User: Here is the target, a DUF6504 domain-containing protein from an Actinomycetota bacterium: MRSQSNLTVITNNAGVPTEFKLGTKNFQVIKILEFWRARTNWWRTGITTERKIWRVAAKSAQQEIVIEICYDSELAQWQLIRKLAQ

And the starting design, an 85-residue minibinder: GLELSPAAERFVERIARRLRPLFYALARRAGIPREYRAGSFREFVYEFRDHVAEEGDPVRGLRALASSLPDPEFRRDVEALAAAQ

In silico complex, binder last:
């Protein structure tokens, strides 16, 4: 089970992430690189929730990053799950 | 982000191809809807990668992954895969 602290994410009307805050920096999503749905943890716990996972390229004033963020449907919360090198 | 050497990444990719049918068999037994199986497997492979990074050795990482699995049939299959390496 790998989840990060809660994340503030702004979405469009279709629920697709467009902006997020990481630490003190605001990022604009510039491209959706991948999207997938999973039921994580069931292979260890037997109980899962739907997680929607978005790999995005995003930029702030200082940097561009590739990051994977997740919407957990049971908690109704966004989470950072992985930062990718770039 | 987790960083693996190119050799470790190739090992993970090769072993993931062997893990997939075993994982899908588990997912079917557990009643996981078809549309979640590929995404769930992708997250499972990230767990494998995490074990490889923590152990600092790909084969030990695979053994650590196997030890973490509660389902006896799946654990034995993954253990057998690790032993063959």
């Amino acid at each position: 089970m790998r989840s990060q602290s809660n994340l503030t994410v702004i979405t469009n009307n279709a629920g697709v992430p467009t902006e997020f805050k990481l630490g003190t920096k605001n990022f604009q999503v510039i491209k959706i690189l991948e999207f997938w749905r999973a039921r994580t943890n069931w292979w260890r716990t037997g109980i899962t929730t739907e997680r929607k996972i978005w790999r995005v390229a995003a930029k702030s004033a200082q940097q561009e990053i590739v990051i994977e963020i997740c919407y957990d449907s049971e908690l109704a919360q966004w989470q950072l799950i992985r930062k990718l090198a770039q | 982000g987790l960083e693996l050497s190119p050799a470790a990444e190739r090992f993970v990719e090769r072993i993931a191809r062997r893990l997939r049918p075993l994982f899908y068999a588990l997912a079917r037994r557990a009643g996981i809807p078809r549309e979640y199986r590929a995404g769930s497997f992708r997250e499972f492979v990230y767990e494998f990668r995490d074990h490889v990074a923590e152990e600092g050795d790909p084969v030990r990482g695979l053994r650590a992954l196997a030890s973490s699995l509660p389902d006896p049939e799946f654990r034995r299959d993954v253990e057998a895969l690790a032993a063959a390496q």

How does it sit?

Model: The binder's helix 1 gathers F23, L26, A27 and A30 around target W42, joined by loop residue I32. Its helix 2 runs past target W43 and across strands bearing W36, R55 and R82, while its loop residue P70 rests against target R44. All structures and changes in binding here are computed predictions, not measurements.

User: What does E47R do? Binder E47 hydrogen-bonds to target W43 and forms a salt bridge with R44.

Model: It is predicted to be tolerated, with no gain, so the parent, the best design so far, stays. The arginine lies against W43 but brings positive charge near R44. The salt bridge appears dispensable.

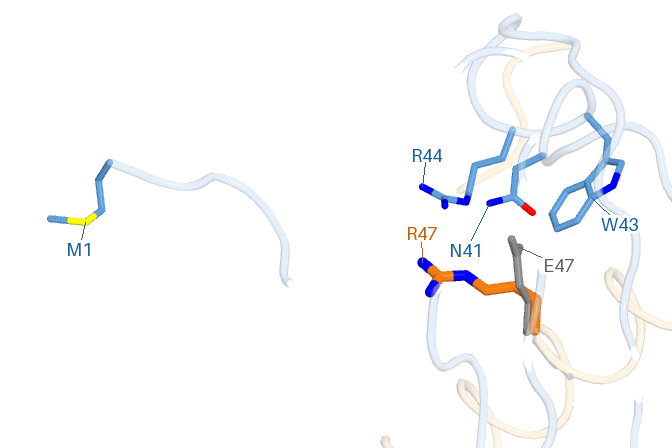
E47R near target W43 and R44, with the old side chain gray, the new one orange and target residues blue. Only one of the repeated predictions is pictured each time, with dashes for its possible hydrogen bonds; a bond that most other predictions lack is treated as absent in the text.

User: What about L26A+R42Y? Binder L26 touches target W42 and W43. Binder R42 pairs with target E34 and leans on W36, close to the like-charged R55.

Model: The mutant ranks about level and is not kept. The alanine reaches only W42, while the tyrosine stays on W36 and hydrogen-bonds to target R55 and E68. Gains and losses may cancel.

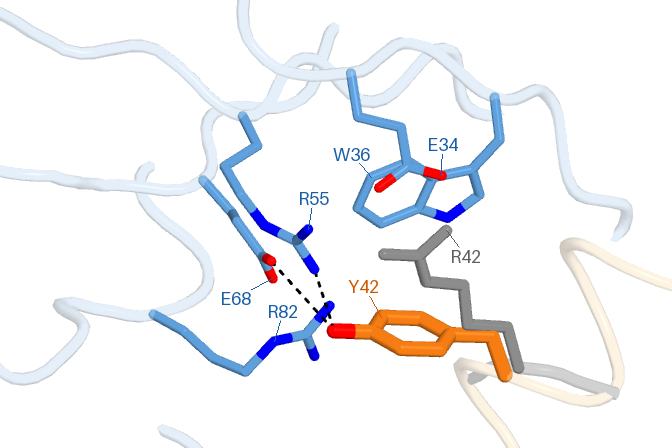
R42Y in the double mutant, with target E34, W36, R55 and E68.

User: And R42Y alone, replacing that partner of target E34?

Model: That is predicted to be harmful, and no reliable binding arrangement emerges. Losing the salt bridge may contribute, but the contacts don't explain why tyrosine is tolerated alongside L26A.

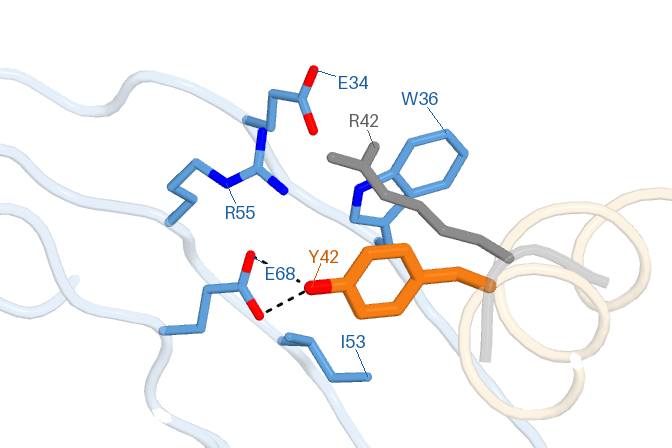
R42Y alone, with target E34, W36 and R55.

User: Binder I32 sits against target W42. How does I32V fare?

Model: It is predicted to be harmless, though no advance, and the parent stands. Valine still meets W42, so a smaller branched hydrophobic group seems sufficient.

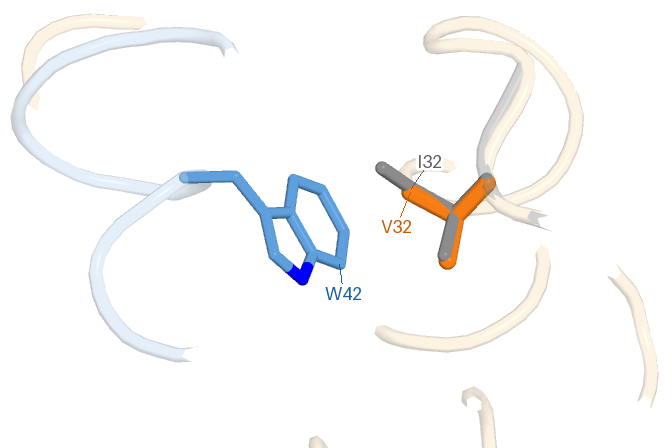
I32V beside target W42.

User: Binder Y46 hydrogen-bonds to target R55 and rests on R82. What happens with Y46D?

Model: The mutant ranks worse, and its placement on the target becomes uncertain. A negative charge might seem suited to arginines, but aspartate probably lacks the reach and broad face of tyrosine.

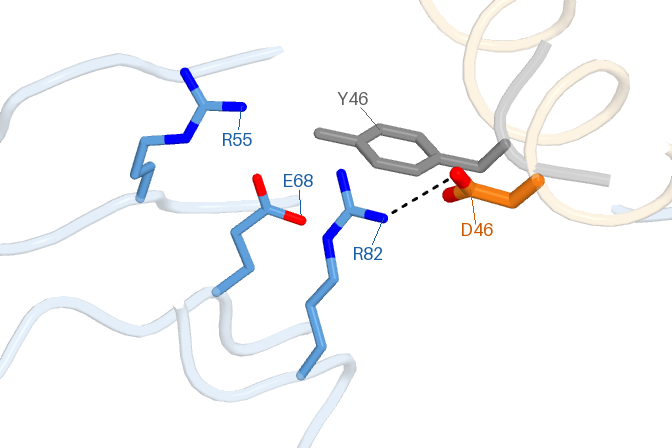
Y46D with target R55, E68 and R82.

User: And G1P, where the binder's first residue just grazes target K83?

Model: The modelled interface holds steady, so the substitution is not adopted. Proline only brushes target R82 and K83, presumably too lightly to matter.

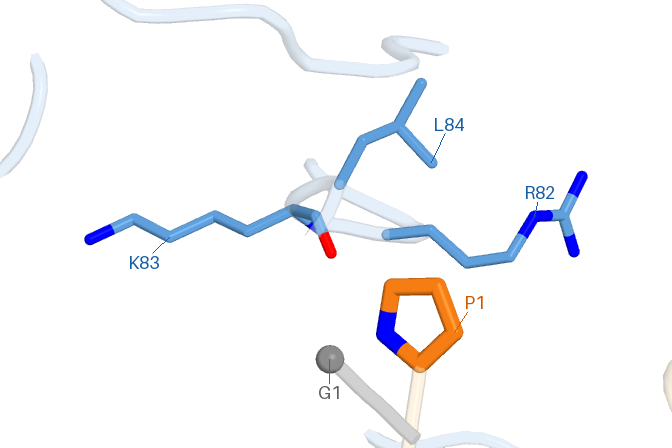
G1P near target R82 and K83.

User: How about F44H+D50H? Binder F44 lies against target W43, and binder D50 forms a salt bridge with target R2.

Model: The pair is expected to hurt, and leaves no trustworthy structure of the complex. It makes a hydrophobic ring more polar and removes a negative charge, and either could be responsible.

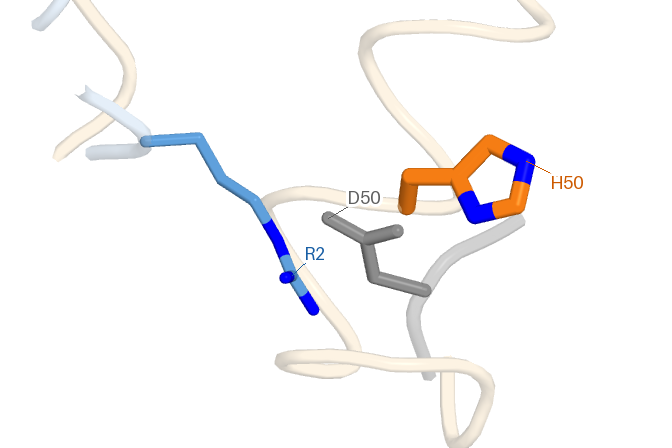
D50H near target R2, with the mutant overlaid on the parent's pose.

User: Binder H51, in helix 2, has no consistent contact with the target. What does H51L do?

Model: It is predicted to be advantageous, and this mutant becomes the parent. Leucine makes no consistent contact either. Elsewhere, binder S68 gains a hydrogen bond to target R44, and binder S40 loses one to W42. The effect may be indirect, perhaps through leucine's preference for helices, but the contacts don't settle it.

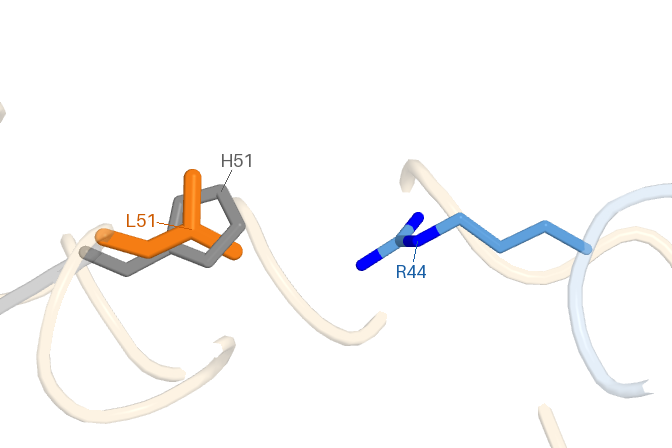
H51L with target R44.

User: What of D77H? Binder D77, in helix 4, also lacks a steady target partner.

Model: The ranking hardly moves, and the parent is retained. Histidine finds no partner either. The bond from binder S68 to target R44 disappears, suggesting it contributes little.

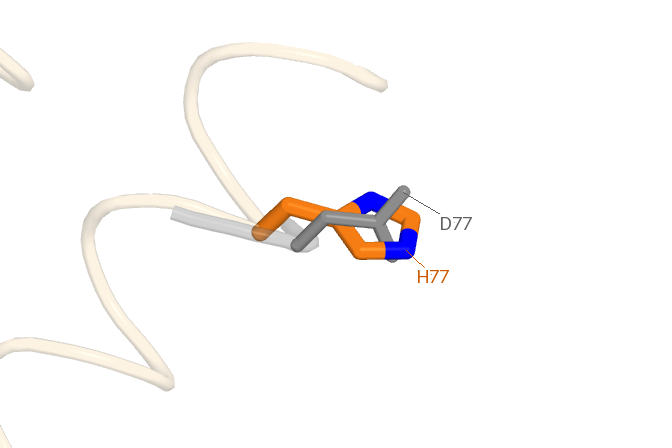
D77H, with no target residue close enough to be drawn.

User: In this parent, binder P70 touches target W43 and R44. What about P70L?

Model: The modelled interface improves greatly, and P70L is carried forward. The backbone at position 70 now hydrogen-bonds to that of target W43, while binder L69 settles against W43 and S68 against R44. Proline has no backbone NH to donate and constrains the chain, so replacing it probably supplies a donor and lets the loop fit closer.

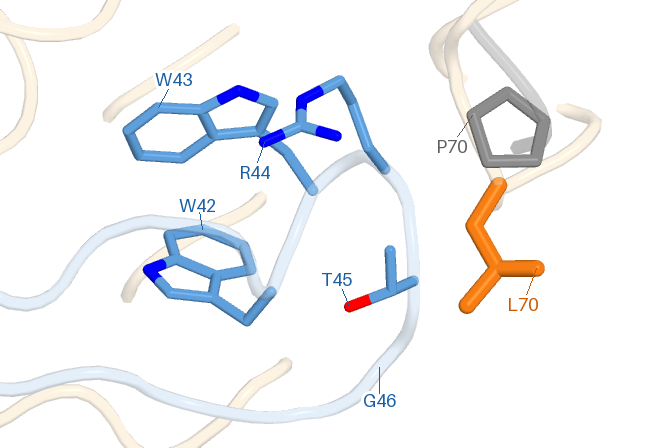
P70L with target W43, R44 and T45.

User: Binder S68, in helix 3, now leans on target R44. How does S68D compare?

Model: It is expected neither to help nor to hurt, and is left out. Aspartate touches R44 without forming a salt bridge, which may be why the charge adds nothing.

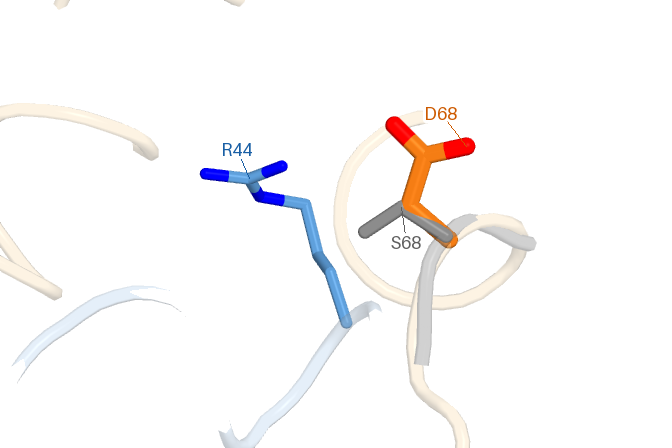
S68D beside target R44.

User: Binder S40 hydrogen-bonds to the backbone of target R39. What does S40N do?

Model: It is predicted to be severely damaging, and the binder has no dependable placement. Serine's small hydroxyl can approach a backbone closely, and asparagine's bulkier amide probably cannot fit the same space.

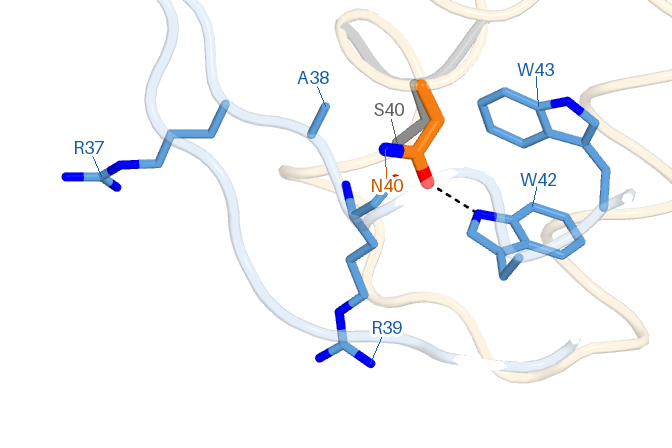
S40N with target A38, R39 and W42.

User: And Y36D+E54P? Binder Y36 lies along target R37, A38 and R39 and hydrogen-bonds to target E50. Binder E54, in a loop, only skims target M1.

Model: Together they are predicted to be helpful, giving a new parent. The aspartate forms salt bridges with R37 and R39, the proline has no lasting contact, and binder L70 picks up target R44. Charge pairing is a plausible reason, but neither substitution is tested alone.

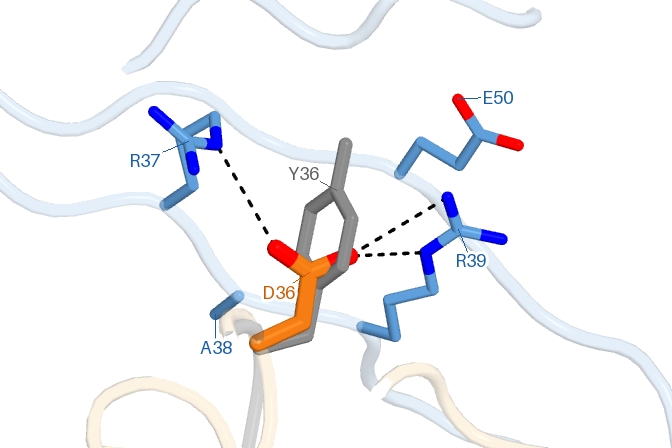
Y36D with target R37, R39 and E50.

User: What about F44I+L70R? Binder F44 contacts target W43, while binder L70 bonds to the W43 backbone and touches R44 and T45.

Model: The modelled interface deteriorates sharply. Isoleucine still touches W43, and arginine keeps the backbone bond while spreading from target W43 to G46. Losing the aromatic ring or adding positive charge near R44 could be costly, but the two effects can't be separated.

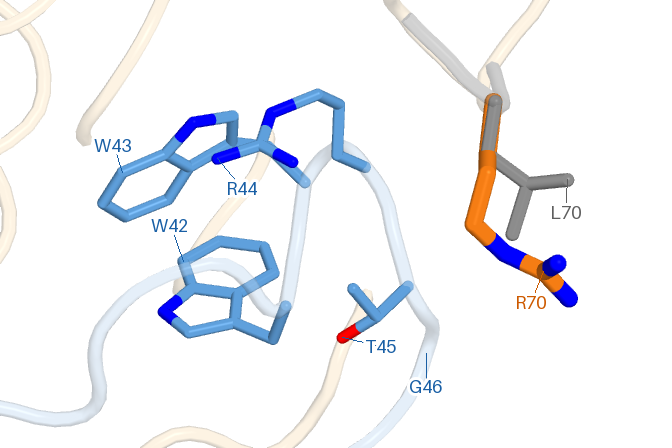
L70R with target W43, R44, T45 and G46.

User: And L70V, at that same contact with target W43, R44 and T45?

Model: It ranks on a par with the parent, which keeps its leucine. Valine loses T45 but preserves the R44 contact and the backbone bond. That fits the idea that the earlier gain comes mainly from removing proline.

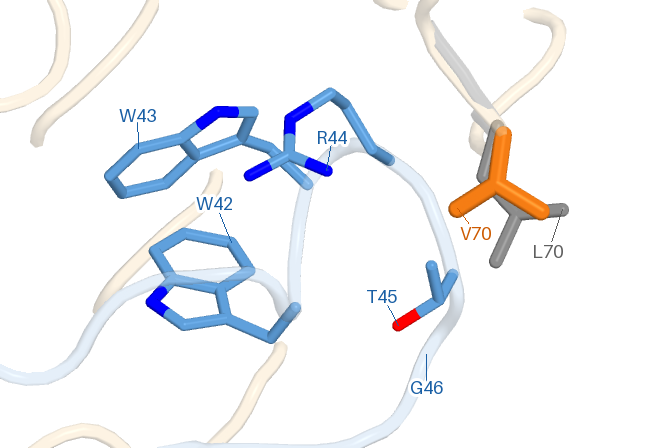
L70V with target W43, R44 and T45.

User: How does F44H do by itself, changing the binder ring that meets target W43?

Model: It is expected to hurt badly. Histidine still touches W43, but binder D36 loses its salt bridge to target R37 and comes near the like-charged E50. Every mutant replacing F44 ranks worse, and this one isolates the position, suggesting that a large, nonpolar aromatic ring seats the binder best.

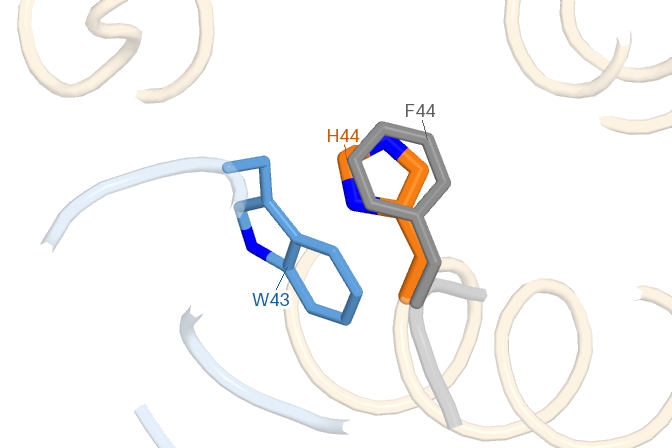
F44H beside target W43.

User: What about Y46L, where the binder's tyrosine bonds to target R55 and lies on R82?

Model: This mutant ranks far worse. Leucine touches target R2 and R82 but cannot hydrogen-bond to R55. Since aspartate also does poorly, the site seems to favor tyrosine's combination of a flat ring and a far-reaching hydroxyl.

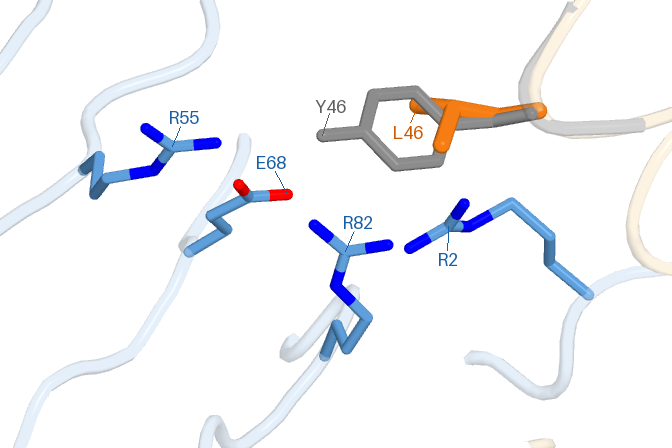
Y46L with target R2, R55 and R82.

User: Which design is best overall?

Model: The one carrying Y36D+H51L+E54P+P70L. It ranks far better than the start, and its interface is predicted with confidence.

Its sequence: GLELSPAAERFVERIARRLRPLFYALARRAGIPREDRAGSFREFVYEFRDLVAPEGDPVRGLRALASSLLDPEFRRDVEALAAAQ

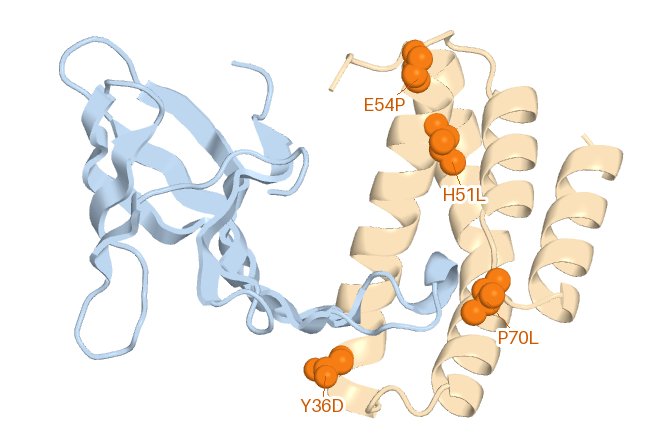
The whole final complex, with the target pale blue, the binder pale orange and side chains that differ from the start as orange spheres.

User: So what does this target want from a binder?

Model: The predictions favor hydrophobic cover for target W42 and W43, supplied by binder F23, L26, A27, A30, I32, F44 and L69. Position 32 can shrink to valine, but 44 does best as phenylalanine. At binder position 70 they favor a backbone free to bond with target W43, with either leucine or valine as the side chain.

The favored polar contacts are a small serine at binder 40 against the target R39 backbone, arginine at 42 paired with target E34, and tyrosine at 46 spanning target R55 and R82. Binder E43 also engages target W36 and R82, though it is never varied. Aspartate at 36 complements target R37 and R39, with its benefit seen only alongside P54, and leucine at 51 is favored without steady contact.

The predictions argue against proline at 70, asparagine at 40, histidine at 44, aspartate or leucine at 46, and R42Y on its own. Adding negative charge merely because a target arginine is nearby brings no dependable predicted gain, so the side chain probably needs the right reach and shape as well.